# A nanobody against ribosomal protein S18-alanine N-acetyltransferase

The target is ribosomal protein S18-alanine N-acetyltransferase from an unclassified Polynucleobacter: MSMQLADLDAVLAIESESHIHPWTRGNFSDSLAAAHWAYCIRPNLDQGKETPGTFLDSHALWAYCILYPAVDELHLLNITVAPKLRKLGLGARIMEAIEGVAAQQKMPRIILEVRATNEPAYALYKKLGYEQIGTRKGYYPANPETGTREDAIVMAKSIKLES

The starting nanobody, numbered sequentially rather than by an antibody scheme: EVKLVESGGGLVQPGGSLRLSCAASGSTSRPQIMGWYRQTPGKQRDLVADISSLGSTRYGDSVKGRFTISRDNTKNTVYLQMNSLKPEDTAVYYCYGLSISSGVYWGQGTQVTVSS

Backbone model:
Amino acid sequence: MSMQLADLDAVLAIESESHIHPWTRGNFSDSLAAAHWAYCIRPNLDQGKETPGTFLDSHALWAYCILYPAVDELHLLNITVAPKLRKLGLGARIMEAIEGVAAQQKMPRIILEVRATNEPAYALYKKLGYEQIGTRKGYYPANPETGTREDAIVMAKSIKLES
Amino acid sequence: EVKLVESGGGLVQPGGSLRLSCAASGSTSRPQIMGWYRQTPGKQRDLVADISSLGSTRYGDSVKGRFTISRDNTKNTVYLQMNSLKPEDTAVYYCYGLSISSGVYWGQGTQVTVSS
Repeated sequence: MSMQLADLDAVLAIESESHIHPWTRGNFSDSLAAAHWAYCIRPNLDQGKETPGTFLDSHALWAYCILYPAVDELHLLNITVAPKLRKLGLGARIMEAIEGVAAQQKMPRIILEVRATNEPAYALYKKLGYEQIGTRKGYYPANPETGTREDAIVMAKSIKLES
Repeated sequence: EVKLVESGGGLVQPGGSLRLSCAASGSTSRPQIMGWYRQTPGKQRDLVADISSLGSTRYGDSVKGRFTISRDNTKNTVYLQMNSLKPEDTAVYYCYGLSISSGVYWGQGTQVTVSS
């Protein structure tokens, strides 16, 4: 579902639990006003059956992502999975779904940034075939514990396009 | 929006085979992930198998080596070939799709019963 302003309370609740330096409401609202692709991933509730969605409330936000479509590359600006769902491999599956979007939209490359200290995310991206292509020094705001800005590892993956 | 239509369930003897299919309709939305979960009464849905639009597959541990998932992107259809069926495979099988732009969709479910 396209992210709307009405989604931001749920998005910010997850964002604040998920990141050392969460995006602000302003950051999300700026993305909604820009040429970004902002999506909320929720179960569809058409039938309201008691058994569907056994992992979460049928209205729960499972995940969200912010993408920026450039001419030849899709930038992944934010991807976040609700804490209760992280053990289910949903993050990897969402990344593979985003790769499918890139292929469908004829974008042969995905680019992302990750904190040098975020070892689980880095390991996931490596496992999915992303390769480091650079570093942006001091890209992230200072870690409260160290007082110093943190570098971003820039990673990219080439995507086989759909015919 | 996206509608999932399942077929192929039924009753089969142990050791038998069934083939499930699930078609996604809705020409403006193509799920990037499609597959099946299954559910027995009183239990949570468990992953059976899924496949991405780029061909990446995932299988539940209890079905590896016996079930094969495949996908025809031109028809937005996934197929689950279930071989060497066991009584423990008895469940309602729910097709699902994940679309980044549209969310997660579930089919109505199809009963698979493995019994002599």

All structures and outcomes here are model predictions, untested by experiment.

## Along the target helix at R93 and A97

The first trial is T57Y, in the binder's CDR2, where the threonine only grazes target R93. Predicted engagement of the target falls sharply. The variant has no reliable placement, so the cause is uncertain, though a ring may crowd the neighbouring binder residues that hold R93.

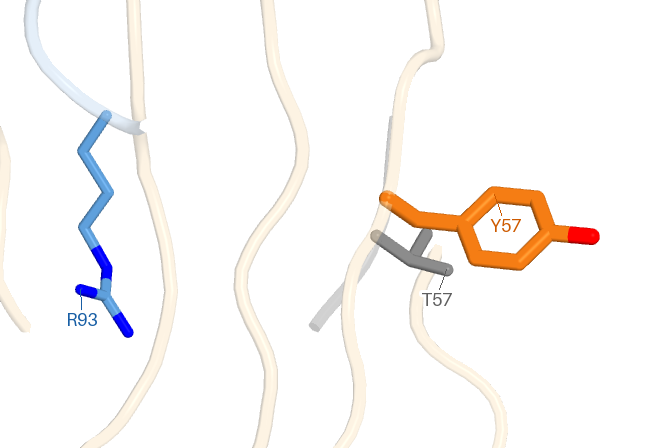
T57Y beside target R93, with the old side chain gray, the new one orange and target residues blue. Only one of the repeated predictions is pictured each time, with dashes for its possible hydrogen bonds; the description keeps to bonds found in a majority of the models.

I100W changes a CDR3 isoleucine nestled against target Y39, A97, I98 and V101. Of the two, the working design is by far the better predicted binder. The variant finds no convincing pose, probably because this hydrophobic pocket between helix and strand cannot take an indole.

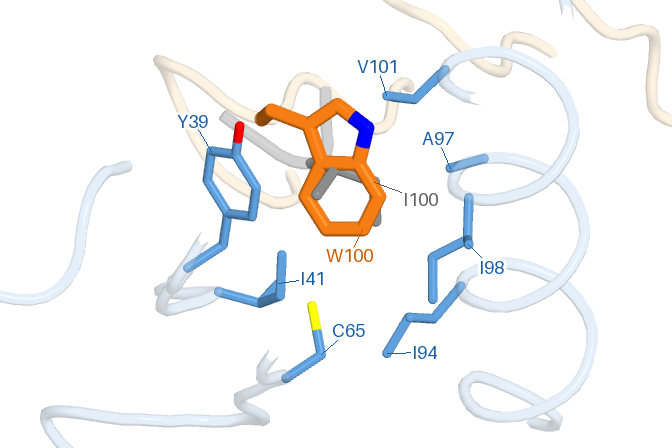
I100W among target Y39, I94, A97, I98 and V101.

In CDR1, I33 rests on target A97. With I33Y, predicted binding comes out much weaker. The complex cannot be modelled with confidence; an alanine lets a partner approach the helix closely, which may leave little room for a longer side chain.

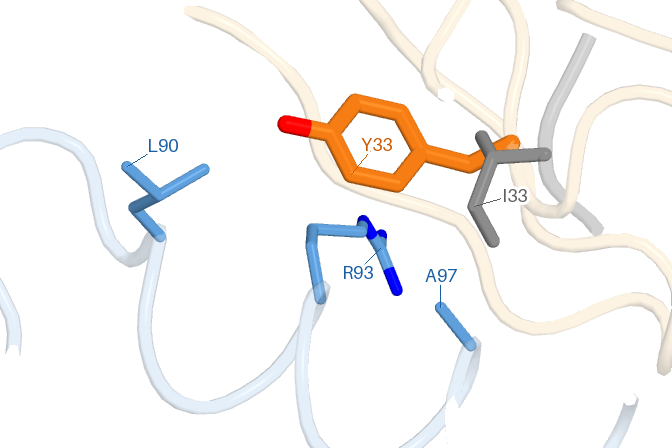
I33Y near target L90, R93 and A97.

## CDR3 and neighbouring CDR1

S102P replaces a CDR3 serine whose backbone hydrogen-bonds to target N44. For this variant, the modelled association is strongly disfavored, and no dependable pose emerges. Proline restricts the backbone and lacks an amide hydrogen, either of which could upset the loop.

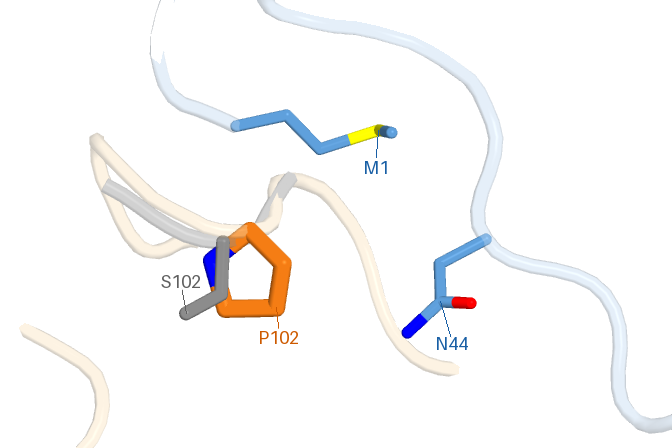
S102P with target M1 and N44.

Q32M alters a CDR1 glutamine lying across target A97, G100 and V101. If this swap were made, binding would probably be badly compromised. The variant's position is unresolved. Methionine looks suited to such a nonpolar patch, so the contacts offer no explanation, though the site may need a polar tip.

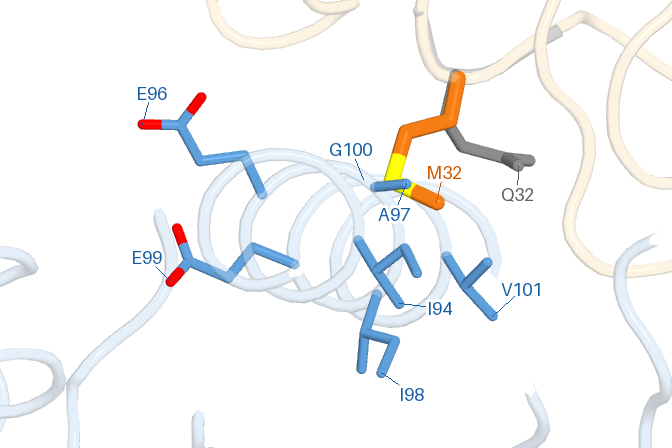
Q32M laid onto the earlier design's pose, near target A97, G100 and V101.

I100Y returns to the isoleucine in the pocket of target Y39, A97, I98 and V101. The predicted outcome is a large loss against the working design. There is again no trustworthy pose, consistent with a space too tight for an aromatic ring.

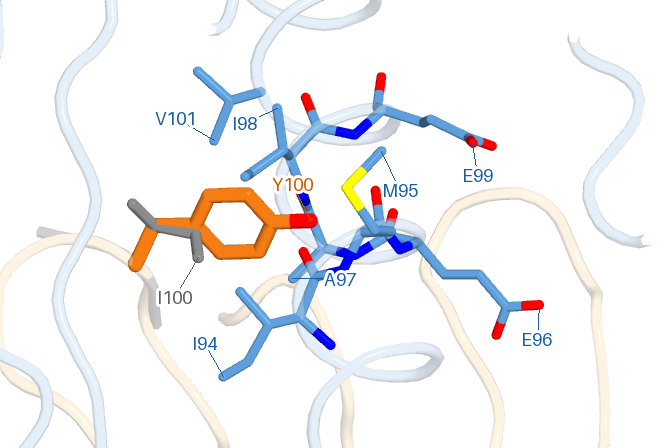
I100Y laid onto the earlier design's pose, near target A97, I98 and V101.

I100L offers the same pocket an isomer of the isoleucine. Predicted engagement wanes, though less steeply. Leucine reaches the same residues and adds a backbone hydrogen bond with target M1, while binder W106 meets target T51. However, binder S56 and V104 give up hydrogen bonds to target R93 and N44, and binder S101 leaves target Y39. Shape seems to matter as well as size, with the different branching perhaps shifting the whole binder.

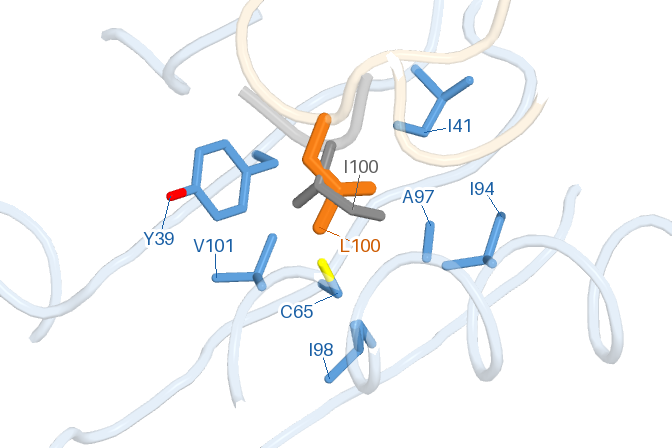
I100L among target Y39, I94, A97, I98 and V101.

Next door, S101K replaces a serine that pairs its backbone with target M1 and leans on target Y39. Of the two, the variant is the better predicted binder, and it becomes the working design. Lysine keeps the same partners and forms no salt bridge, so the contacts do not account for the gain. Its long aliphatic stem may simply cover the tyrosine better.

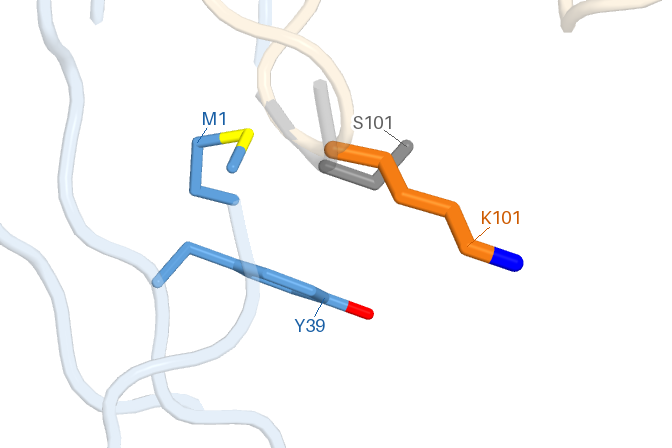
S101K with target M1 and Y39.

G103S adds a side chain where CDR3 only brushes target M1 and R42. With it, predicted binding comes out weaker than for the working design. The serine hydrogen-bonds to the backbone of target C40 and R42 and presses against I41 and R42, and binder V104 picks up target P43. Yet V104 loses its backbone pairing with target N44, and binder Y105 slips off that residue too. The new bonds appear to cost the loop its fit further along.

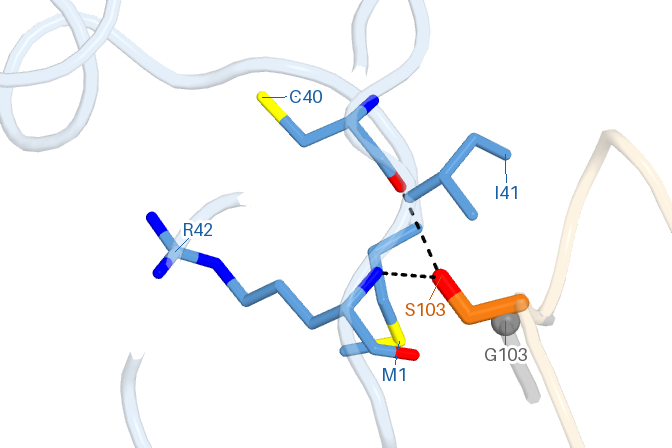
G103S with target M1, C40, I41 and R42.

## Around target G100 and A97

S53N lengthens a CDR2 serine in marginal contact with target G100 and E162. The modelled association is on par with the working design, and the swap is not kept. Asparagine settles against G100 and hydrogen-bonds to its backbone and to E162, while binder Q32 gains a bond to target Q104. Such bonds may only repay the cost of displacing water.

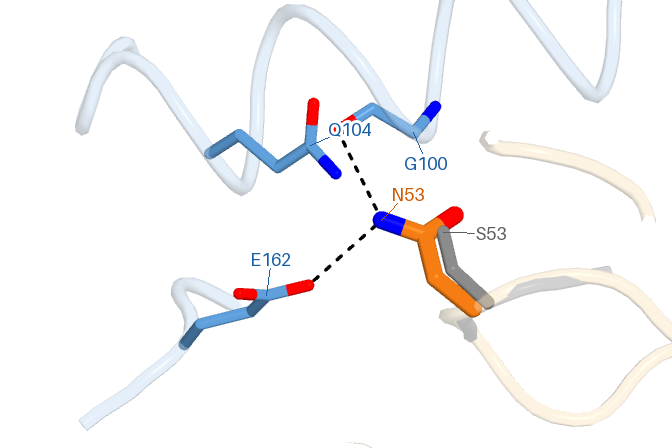
S53N with target G100, Q104 and E162.

Q32E puts a charge on the CDR1 residue spanning target A97, G100 and V101. If this swap were made, binding would probably be improved, and it joins S101K in the working design. Glutamate stays on A97 and V101, lets go of G100 and makes no salt bridge. The contacts leave the gain unexplained, but together with Q32M it suggests a preference for a polar end of glutamine's shape.

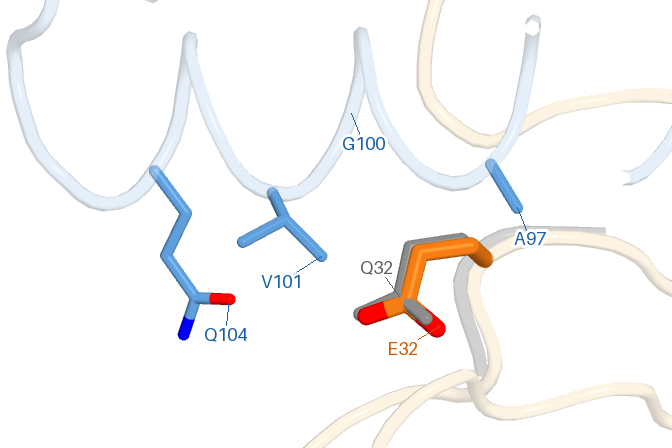
Q32E with target A97, G100, V101 and Q104.

I100Y comes up again on this new background, where the isoleucine fills its usual pocket and also pairs its backbone with target M1. The predicted outcome is a heavy loss, with no credible pose. The swaps on neighbouring residues apparently make no extra room for a ring.

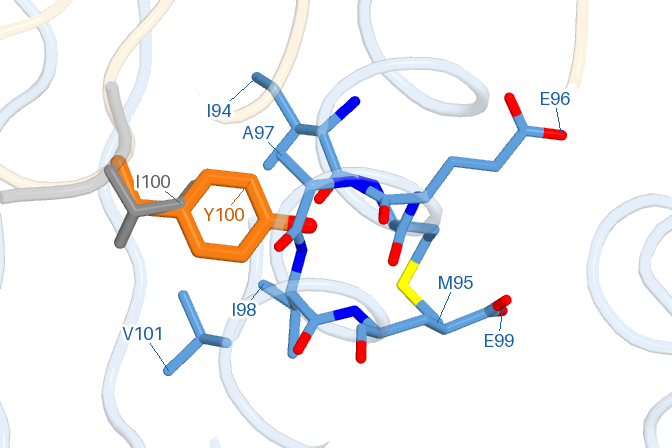
I100Y laid onto the earlier design's pose, near target A97, I98 and V101.

L98W enlarges a CDR3 leucine that lightly contacts target L90, I94 and A97. Predicted engagement drops steeply, and the variant cannot be placed with assurance. A light contact need not mean an empty cavity: tryptophan may collide with the helix or distort CDR3.

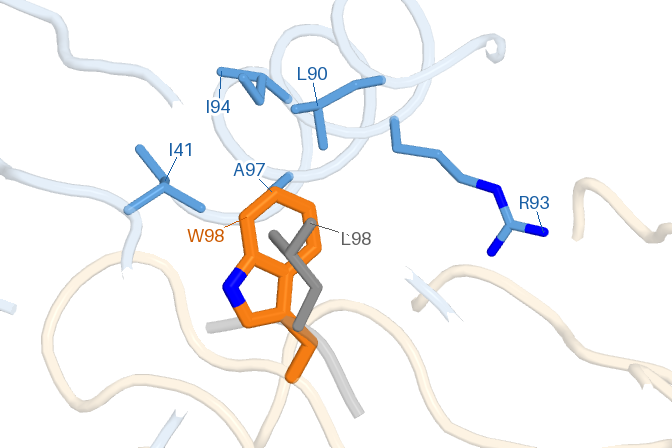
L98W among target I41, L90, R93, I94 and A97.

I33R revisits the CDR1 isoleucine on target A97. Of the two, the working design is much the better predicted binder. The variant yields no firm pose, even though target E96 is nearby as a possible partner. Since tyrosine fares similarly, this spot probably needs something compact and nonpolar.

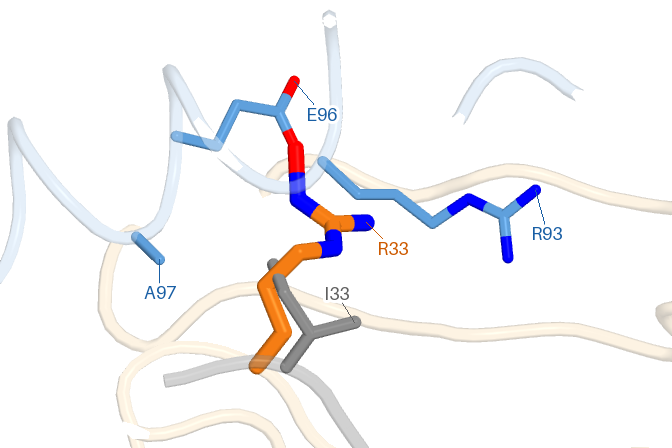
I33R near target R93, E96 and A97.

## The charged face opposite CDR2

L54R replaces a CDR2 leucine lying over target E99 and G100. With it, predicted binding comes out stronger, and the swap is carried forward. Arginine keeps those contacts and forms salt bridges with target E96 and E99. Binder S52 now hydrogen-bonds to E96 and binder S56 gains a bond to target R93, although binder I100 loses its backbone bond with target M1. Matching the acidic side of the helix likely outweighs both that loss and the proximity of positively charged target K157.

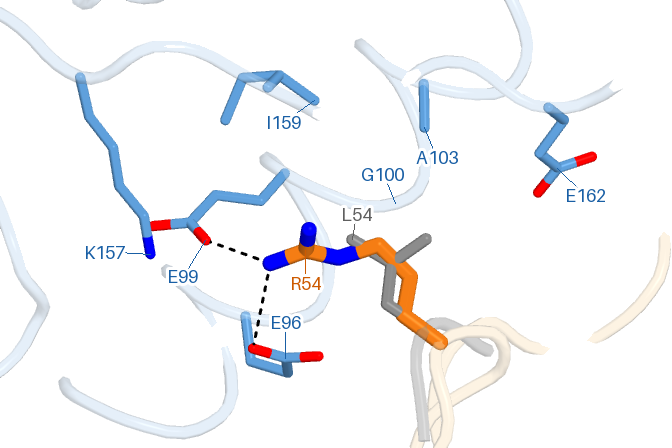
L54R with target E96, E99, G100 and K157.

D50S removes the CDR2 carboxylate that forms a salt bridge with target R93. The modelled association is heavily disfavored relative to the working design, and no stable placement is found. Serine is too short and uncharged to take over, and R93 is presumably left beside binder R58 with nothing to offset their like charges.

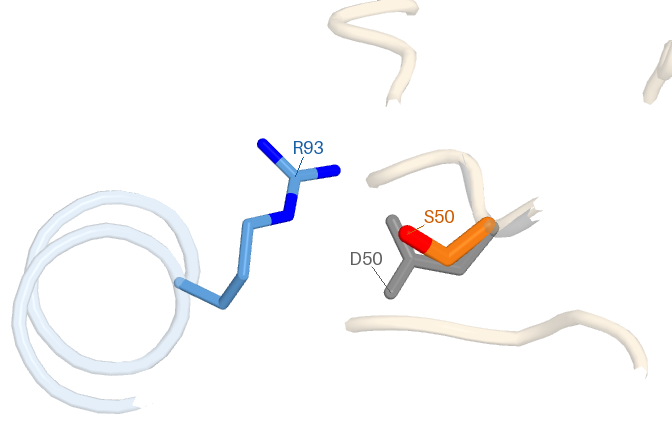
D50S laid onto the earlier design's pose, with target R93.

## CDR3 along the target's N44 loop

Y105F takes the hydroxyl off a CDR3 tyrosine that lies against target N44 and Q47. If this swap were made, binding would probably be about the same, so tyrosine stays. Phenylalanine holds N44 and loses Q47, suggesting that the hydroxyl and the Q47 contact contribute little.

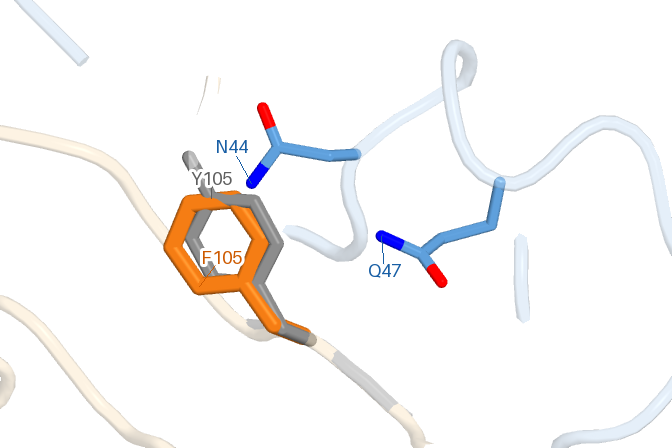
Y105F with target N44 and Q47.

V104A trims a valine that touches target R42 and W62 and pairs its backbone with R42 and N44. The predicted outcome is a wash, and valine is retained. Alanine preserves the hydrogen bonds and still reaches W62, though it no longer rests against R42, and framework Q44 of the binder leaves target F55. This position seems to work mainly through its main chain.

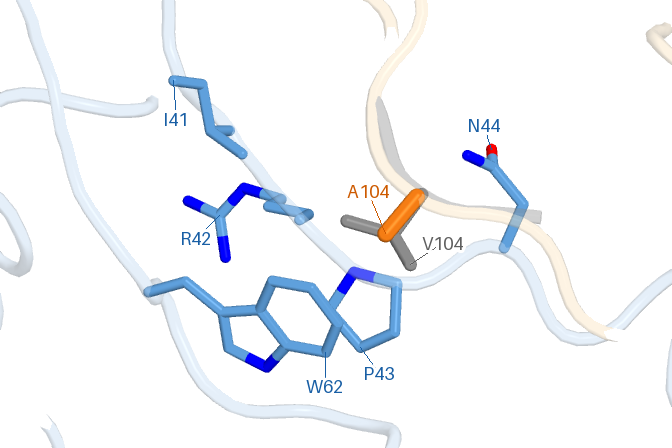
V104A with target R42, P43, N44 and W62.

## What this target wants

The best design overall carries Q32E + L54R + S101K. It has a confidently modelled interface and is predicted to bind far better than the starting nanobody: EVKLVESGGGLVQPGGSLRLSCAASGSTSRPEIMGWYRQTPGKQRDLVADISSRGSTRYGDSVKGRFTISRDNTKNTVYLQMNSLKPEDTAVYYCYGLSIKSGVYWGQGTQVTVSS

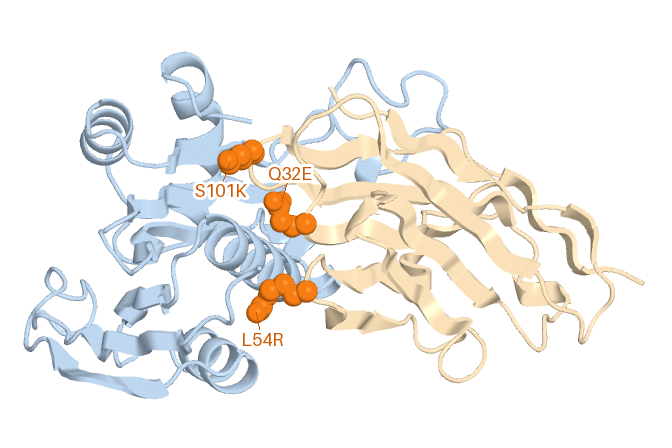
The final complex, with the target pale blue, the binder pale orange and side chains that differ from the start as orange spheres.

The predictions favor compact hydrophobic residues against the target helix around A97: isoleucine at binder 100, in the pocket with target Y39, I98 and V101, isoleucine at 33 and leucine at 98. Beside these, they prefer glutamate at binder 32 and lysine at 101, for reasons the contacts do not reveal.

In CDR2 they favor complementary charges, with binder D50 facing target R93 and binder R54 facing target E96 and E99. Along target R42 to N44, the CDR3 backbone appears to matter most, with serine at 102 and glycine at 103, while 104 tolerates alanine and 105 phenylalanine. The framework also meets target F55, L56 and D57, but no trial changes it.

The swaps to avoid, on these predictions, are bulky residues at binder 33, 57, 98 and 100, methionine at 32, proline at 102 and loss of the charge at 50. Extra hydrogen bonds alone bring no predicted gain, particularly when they displace backbone pairing that is already in place.